# Mutating a nanobody against a bacterial CYTH domain protein

Target, a bacterial CYTH domain protein: MEIERKFLLKGDDWRSRILSSIEIKQGYISDVPERTVRIRITQNKAWLTIKGTTKGIKREEFEFEICKADAEKMLVVFCDNNKIIKTRHIVKHQNRTWEIDEFEGKLKGLIIAETELESENEVIELPEWLGKEVSYDSRYFNSNLIKETFTDEGFS

Starting nanobody (numbered sequentially, not by an antibody scheme): QVQLQESGGGLVQPGGSLRLSCAASGSTISDLFVGWYRQVPGKERELVATINARGSTNFADSARGRFTISRGNAKNTVYLQMNNLKPEDTAVYYCWSYDLDRGSKDTWGQGTQVTVSS

In silico complex, binder last:
């Protein structure tokens, strides 16, 4: 089970707080909302992830480490133009880890902050550098972002 | 699943030194973003030091110049060397980790007590 909240960013103050970063290349074998199938490649590892339908801010998630060579081939064979490239930055605010994804390519300019919750009703303190919450806006799901182009004016 | 076990805490006089250890199981420590936090009763945990998978370190101002953080990959362990200890360093010290490749929830150890007094 994955429970997360998502936000846009406000300003650049979060950049001085970055503790670590990693480049992510991912693609979708299936973008069907009820059963997304994702290949994700990082510098050291690769993952196959299957996710179910989002209900509120929750969704079922199953994740399997796979051979990186196989993952690269799967991206080429099965994921065509359904790819996302992004840099994930790790920022701590008090005791909470925030993942800040900075997108590339046709999504360049889009930056999304995420944090994972223990429960839907968990109360969290929001950093001042967060902007609008987009947790309930399906356009910001990575599986839907593959269909979008981001510009200075926003999507499409 | 990653598990973390701290050790090396104890009682020490002001000006003394301690070396804390954080042993990982269920994952390779060199793949993790690892840190040390400390907590005084009645206060929130505060970050002390971090080391990322590439070996880059960060320190809180209170620790900079006195503490060092390092990784012993052969023992799957991260170390916090604490020198020139002061009474205000008295706290429970917690090891923390985050798996950047997987992007899962934080993992915390159970903590080890450090007491600096005469």
């Amino acid at each position: 089970m994955e429970i997360e909240r998502k936000f846009l960013l406000k300003g650049d103050d979060w950049r001085s707080r970055i503790l670590s970063s990693i480049e992510i290349k991912q693609g979708y074998i299936s973008d069907v909302p009820e059963r997304t199938v994702r290949i994700r490649i990082t510098q050291n590892k690769a993952w196959l992830t299957i996710k179910g339908t989002t209900k509120g801010i929750k969704r079922e998630e199953f994740e399997f480490e796979i051979c990186k060579a196989d993952a690269e081939k799967m991206l080429v064979v099965f994921c065509d133009n359904n790819k996302i490239i992004k840099t994930r930055h790790i920022v701590k605010h008090q005791n909470r880890t925030w993942e800040i994804d900075e997108f590339e390519g046709k999504l360049k300019g889009l930056i999304i902050a995420e944090t994972e919750l223990e429960s839907e009703n968990e109360v969290i303190e929001l950093p001042e550098w967060l902007g609008k919450e987009v947790s309930y806006d399906s356009r910001y799901f990575n599986s839907n972002l593959i269909k979008e182009t981001f510009t200075d004016e926003g999507f499409s | 699943q990653v598990q973390l076990q701290e050790s090396g805490g104890g009682l020490v006089q002001p000006g003394g030194s301690l070396r804390l250890s954080c042993a990982a199981s269920g994952s390779t420590i060199s793949d993790l973003f690892v840190g040390w936090y400390r907590q005084v009763p009645g206060k929130e945990r505060e970050l002390v030091a971090t080391i990322n998978a590439r070996g880059s370190t960060n320190f809180a101002d209170s620790a900079r110049g006195r503490f060092t953080i390092s990784r012993g990959n052969a023992k799957n362990t991260v170390y916090l060397q604490m020198n020139n200890l002061k009474p205000e360093d008295t706290a429970v010290y917690y090891c923390w980790s985050y798996d950047l490749d997987r992007g899962s929830k934080d993992t915390w150890g159970q903590g080890t007590q450090v007491t600096v007094s005469s």

All structures and outcomes here are computed predictions, not measurements, and real binding may differ.

## D31E/S104G

How does D31E/S104G compare with the starting design?

Result: It is predicted to outperform the start and becomes the current lead.

In CDR3, Ser104 only grazes target Glu116, whereas Gly104 hydrogen-bonds through its backbone to target Glu99. In CDR1, Glu31 keeps the salt bridge that aspartate makes with target Lys45. Binder Asp101 also gains a hydrogen bond to the backbone of target Asn44. Glycine may let the loop settle closer, although neither mutation is tested alone.

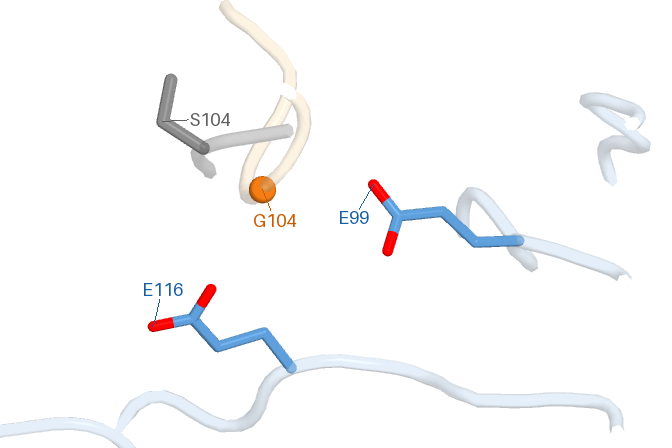
S104G near target Glu99 and Glu116, with the old side chain gray, the new one orange and target residues blue. Dashes in these pictures mark polar contacts in a single prediction; some don't hold up in repeat predictions, and the text doesn't count them.

## D101E

Is the D101E design better or worse at binding than the current lead?

Result: It is predicted to be about equivalent and is not kept.

Both acids at this CDR3 position hydrogen-bond to target Thr42 and Asn44. The longer glutamate reaches target Ile22 and the Gln43 backbone, but gives up packing against Thr42 and Lys45 and a backbone hydrogen bond to Trp47. The gains and losses seem to cancel.

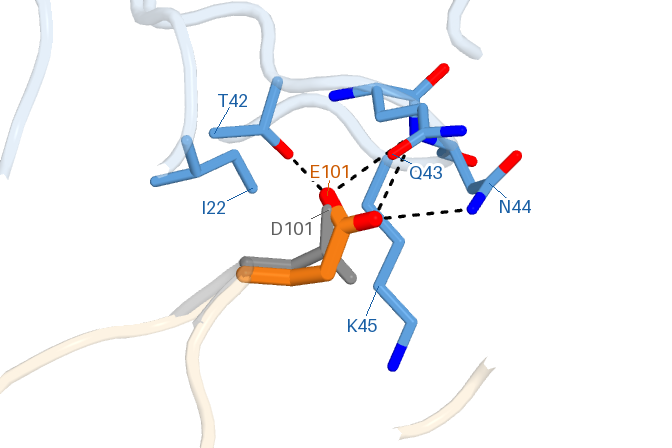
D101E beside target Ile22, Thr42, Gln43, Asn44 and Lys45.

## W96F

What outcome is expected for W96F relative to the current lead?

Result: Predicted binding is greatly improved, and this design takes the lead.

Either ring at this CDR3 position rests against target Lys92, so the differences lie elsewhere. Binder Phe33 regains contact with target Ile90, and framework Tyr37 meets target Asn95 and hydrogen-bonds to the Gln94 backbone. The smaller ring may let the nanobody seat better, outweighing lost polar contacts such as the salt bridge from binder Glu31 to target Lys45.

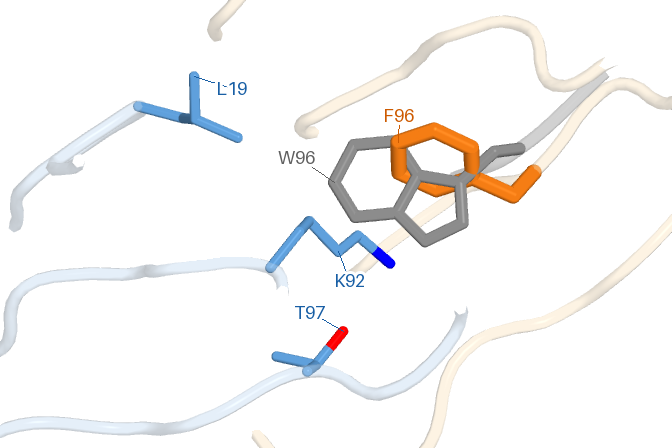
W96F with target Leu19, Lys92 and Thr97.

## F96Y/K105T

Would F96Y/K105T tighten or loosen the grip on the target?

Result: It is expected to loosen it sharply, so the lead stands.

Binder Tyr96 stays against target Lys92 and adds a hydrogen bond to Thr97. In CDR3, Lys105 lies along target Glu116 and forms a salt bridge with Glu118, while Thr105 holds neither. Binder Tyr37 also loses its new contacts. Removing a positive charge from this acidic patch is a plausible cost, but the added hydroxyl at 96 may contribute.

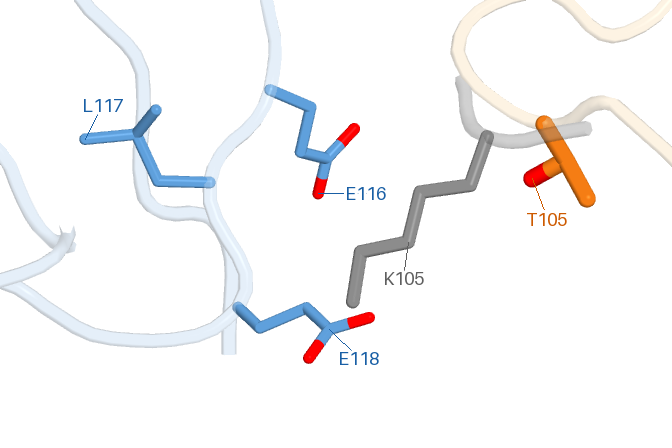
K105T near target Glu116, Leu117 and Glu118.

## R54K

Is R54K good or bad news for binding?

Result: The prediction is neutral, and the lead keeps arginine.

In the current lead, CDR2 Arg54 only brushes target Gln43, and lysine finds no lasting contact. There appears to be little to lose here.

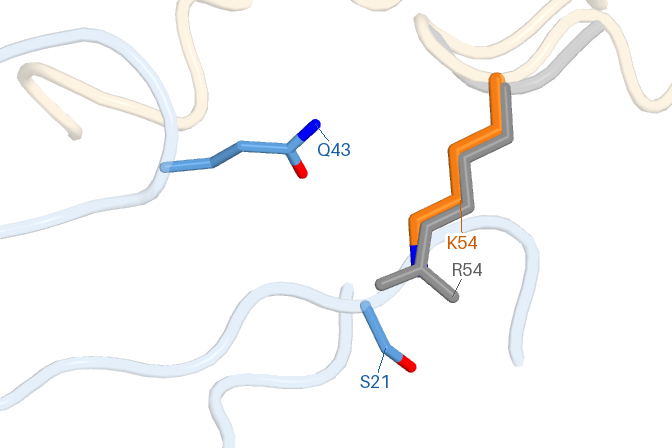
R54K near target Ser21 and Gln43.

## G103Q/D106N

What is the expected binding outcome of G103Q/D106N?

Result: Predicted binding is greatly diminished, and the pair is dropped.

In the lead's CDR3, Gly103 sits lightly against target Arg88 and Glu99, while Asp106 forms a salt bridge with target Lys92 and a hydrogen bond to Thr97. The mutant cannot be placed reliably, so its contacts are unknown. Neutralizing 106, crowding 103 or both could be responsible.

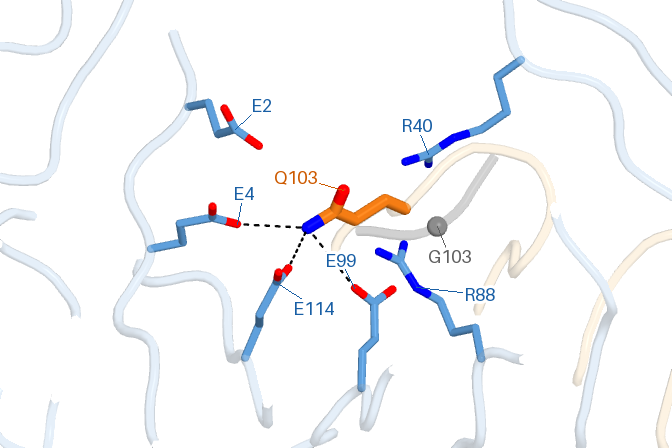
G103Q among target residues including Arg88 and Glu99.

## G104Q

How does G104Q compare with the current lead?

Result: It is predicted to underperform, so glycine stays.

Binder Gln104 loses glycine's backbone hydrogen bond to target Glu99 and makes no stable contact in return. Framework Glu44 also ends up near the like-charged target Glu125. A side chain at 104 probably hinders the close approach that the backbone bond needs.

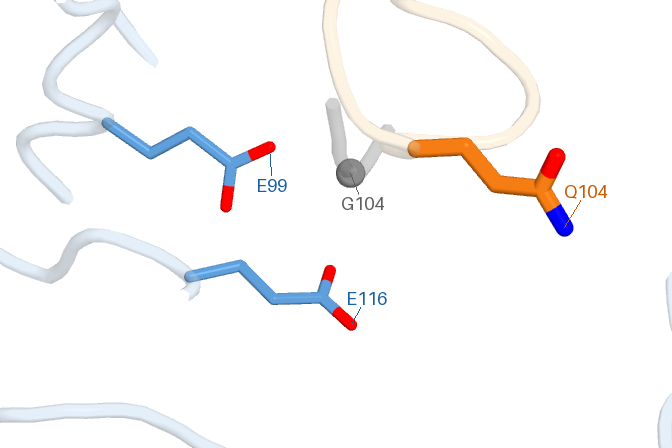
G104Q near target Glu99 and Glu116.

## R54H

Does the R54H design bind better or worse than the current lead?

Result: It is modelled as about equivalent and is not adopted.

Binder His54 skims target Gln43, much as arginine does. Together with the lysine result, this suggests a tolerant position at the rim of the interface.

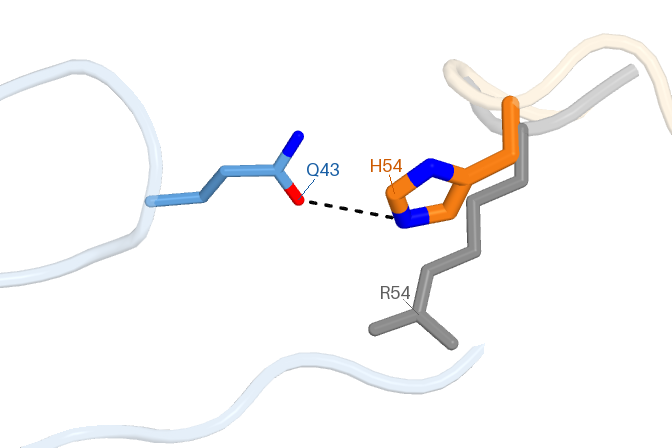
R54H beside target Gln43.

## S27E/G104R

What outcome is expected for S27E/G104R relative to the current lead?

Result: Predicted binding is severely impaired, and neither mutation is kept.

CDR1 position 27 has no stable target contact as serine or glutamate. Binder Arg104 forfeits the backbone hydrogen bond to target Glu99 and, despite its charge, pairs with no nearby acid. Binder Asp101 also lets go of target Asn44. The parallel with G104Q points to position 104, though S27E could add to the loss.

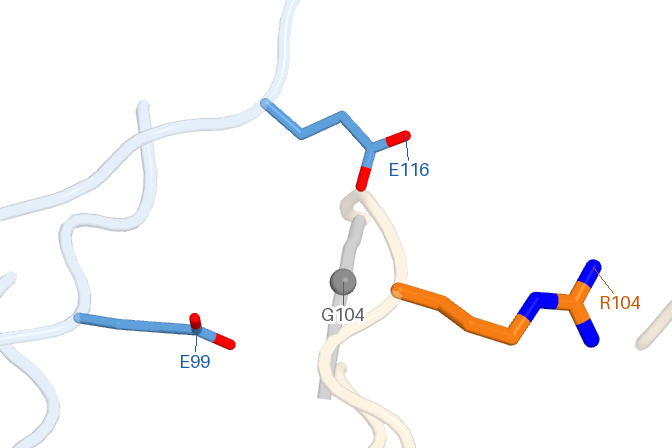
G104R near target Glu99 and Glu116.

## A53S/L100V

Would A53S/L100V tighten or loosen the grip?

Result: It is predicted to tighten it, and this design becomes the current lead.

In CDR2, Ser53 offers target Gln43 a hydrogen bond that alanine's side chain cannot make. In CDR3, Val100 keeps leucine's contact with target Ile22 but trades Ser20 and Ile90 for Gln43. Neighboring binder Asp101 gains hydrogen bonds to the backbone of target Gln43 and Lys45. A closer fit to this target loop may explain the gain, which belongs to the pair.

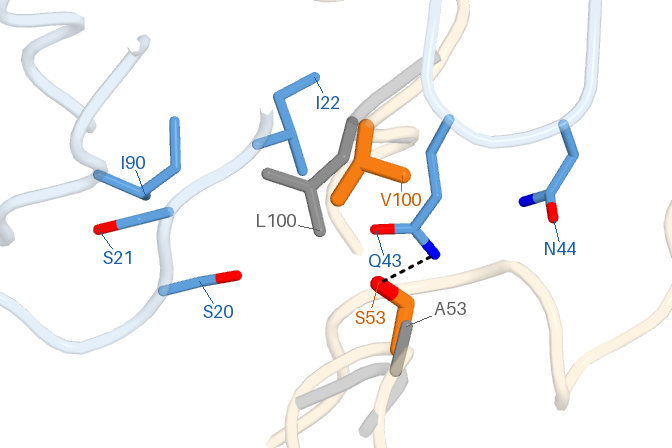
A53S and L100V with target residues including Ser20, Ile22, Gln43 and Ile90.

## Y98R/G104N

Is Y98R/G104N good or bad news for binding?

Result: It is very bad news for predicted binding, and the lead is unchanged.

In CDR3, Tyr98 lies across target Ile90, Thr97 and Glu99 and hydrogen-bonds to that glutamate. Arg98 forms a salt bridge with it, but retains packing only against Thr97. Binder Asn104 loses the backbone bond to target Glu99. The new charge pair apparently cannot replace the ring and the glycine together.

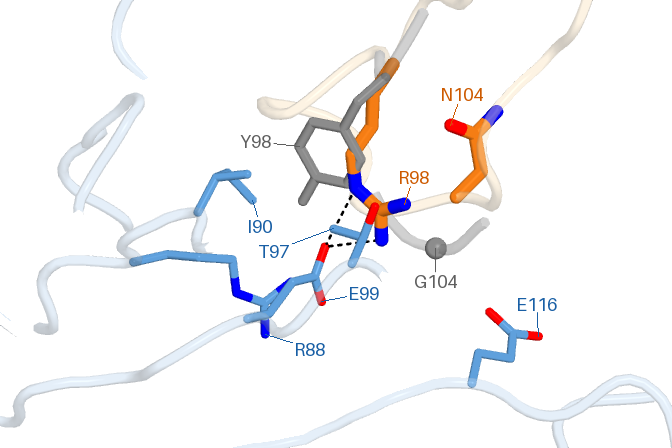
Y98R and G104N with target residues including Ile90, Thr97 and Glu99.

## D101W/D106S

What is the expected binding outcome of D101W/D106S?

Result: Computed binding is much weaker, so both aspartates stay.

Binder Asp101 centers a hydrogen-bond network with the target loop from Thr42 to Lys45, and binder Asp106 pairs with target Lys92. Bulky tryptophan and neutral serine seem ill suited to those roles, but no dependable placement of the mutant emerges to show what fails.

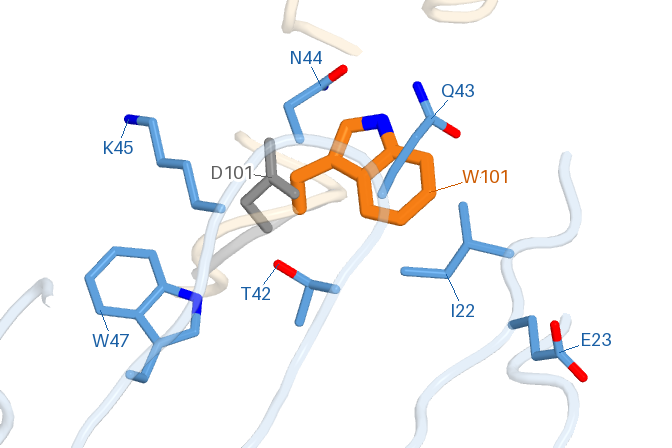
D101W laid onto the earlier design's pose, near target Thr42, Asn44, Lys45 and Trp47.

## V100H

How does V100H compare with the current lead?

Result: It is predicted to roughly match the lead, which keeps valine.

Where binder Val100 touches target Ile22 and Gln43, histidine spreads over Ser20, Ser21, Ile22 and Ile90 and hydrogen-bonds to Ser20. However, binder Asp101 loses a hydrogen bond to target Asn44 and its packing against Trp47, which may offset the broader contact.

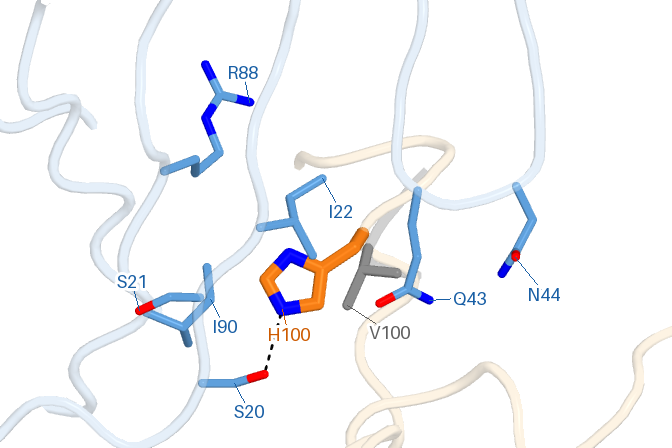
V100H with target residues including Ser20, Ser21, Ile22 and Ile90.

## S53Q

Is the S53Q design better or worse at binding than the current lead?

Result: It is expected to be about equivalent, and serine stays.

Binder Gln53 preserves the hydrogen bond to target Gln43, packs against it and reaches Ser20 with another bond, while binder Asp101 loses its packing against target Trp47. Extra surface hydrogen bonds may bring little because they compete with water.

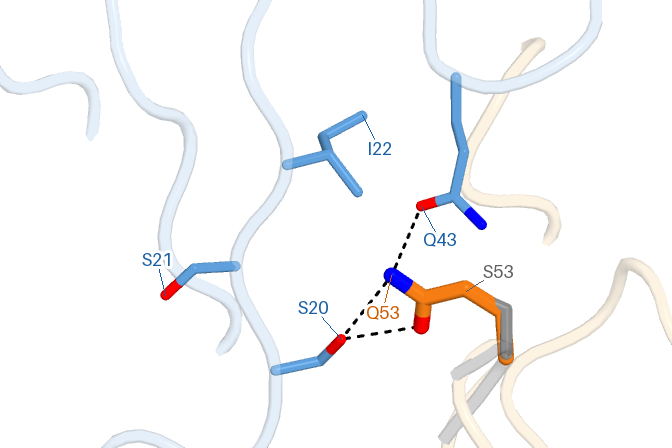
S53Q beside target Ser20, Ser21, Ile22 and Gln43.

## F33Q/D101T

What outcome is expected for F33Q/D101T relative to the current lead?

Result: Predicted binding is heavily impaired, and the pair is discarded.

In CDR1, Phe33 covers the hydrophobic target residues Leu19 and Ile90, which polar Gln33 hardly reaches. Binder Thr101 still contacts target Thr42, Lys45 and Trp47, but lacks aspartate's hydrogen bonds to Asn44 and the surrounding backbone. Both losses plausibly matter, in unknown proportion.

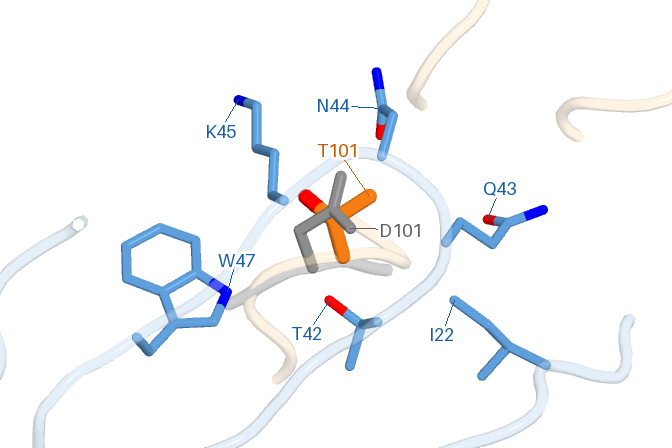
D101T with target residues including Thr42, Asn44, Lys45 and Trp47.

## F96W/Y98F

Would F96W/Y98F tighten or loosen the grip?

Result: The modelled grip is far looser, so the lead stands.

Binder Phe98 keeps tyrosine's packing but has no hydroxyl to bond with target Glu99. Binder Trp96 still meets target Lys92, yet framework Leu47 loses that lysine, and CDR2 Asn52 loses target Leu19 and Ser20. The earlier W96F result suggests that the larger ring accounts for some of the cost.

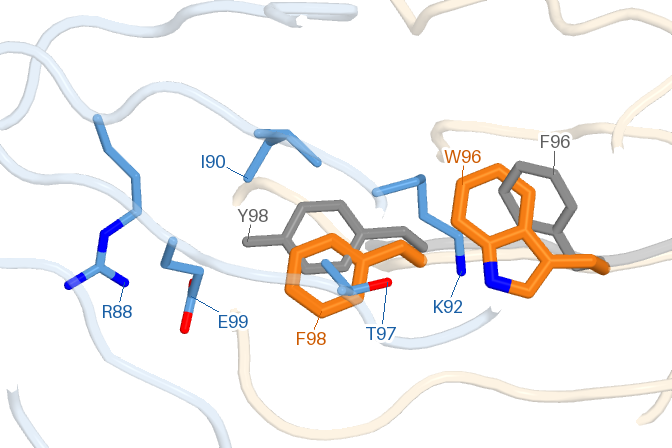
F96W and Y98F with target Arg88, Ile90, Lys92, Thr97 and Glu99.

## Y98F/K105S

Is Y98F/K105S good or bad news for binding?

Result: Predicted binding suffers, and the pair is not kept.

Binder Phe98 again lacks the hydrogen bond to target Glu99, and binder Gly104 loses its own bond to that residue. Binder Ser105 gives up the salt bridge with target Glu118 and only grazes Glu116. A weaker hold on these glutamates probably explains the decline, though neither mutation is isolated.

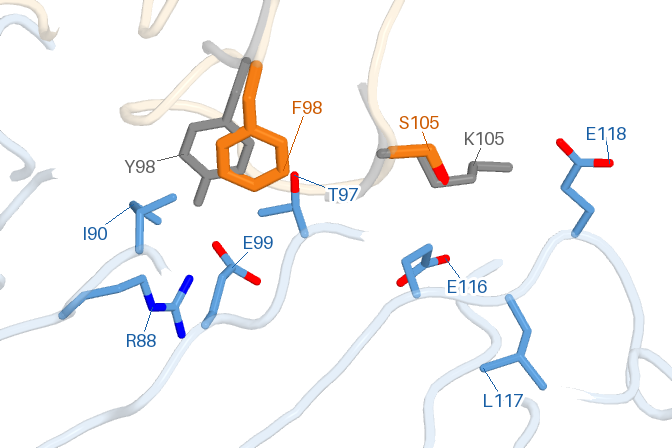
Y98F and K105S with target residues including Glu99, Glu116 and Glu118.

## The best design

The best design carries D31E/A53S/W96F/L100V/S104G. It is predicted to bind far better than the start, with a confidently modelled interface.

Final sequence: QVQLQESGGGLVQPGGSLRLSCAASGSTISELFVGWYRQVPGKERELVATINSRGSTNFADSARGRFTISRGNAKNTVYLQMNNLKPEDTAVYYCFSYDVDRGGKDTWGQGTQVTVSS

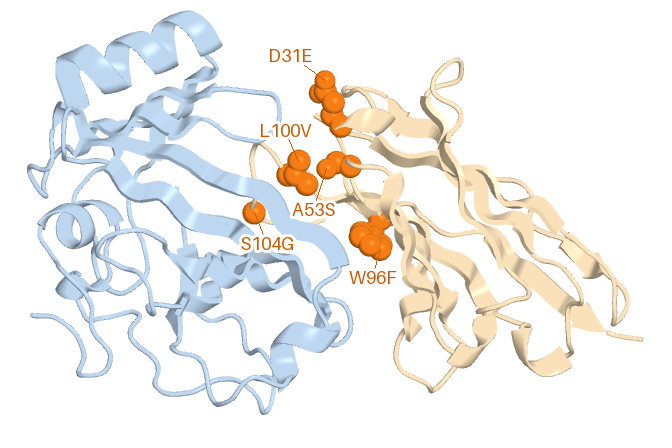
The final complex, with the target pale blue, the binder pale orange and side chains that differ from the start as orange spheres.

## What this target wants from a binder

The predictions favor an interface carried mainly by CDR3, with well-matched polar groups. Binder Asp101 grips the target's Thr42 to Lys45 loop, and glutamate does about as well there. Binder Lys105 pairs with target Glu118, and binder Asp106 with target Lys92. Target Glu99 is best served by the binder's Tyr98 hydroxyl and Gly104 backbone.

For packing, they favor phenylalanine at binder position 33, over target Leu19 and Ile90, and at 96, against target Lys92, where it does far better than tryptophan. Binder Ser53 and Val100 help as a pair near target Gln43, with glutamine tolerated at 53 and histidine at 100. Binder position 54 accepts arginine, lysine or histidine.

The clearest things to avoid in the binder are tryptophan at 96 and a side chain at 104. Designs that remove the charge at 101, 105 or 106, or replace Phe33, Tyr98 or Gly103, are also predicted to bind worse, although that evidence comes only from paired mutations.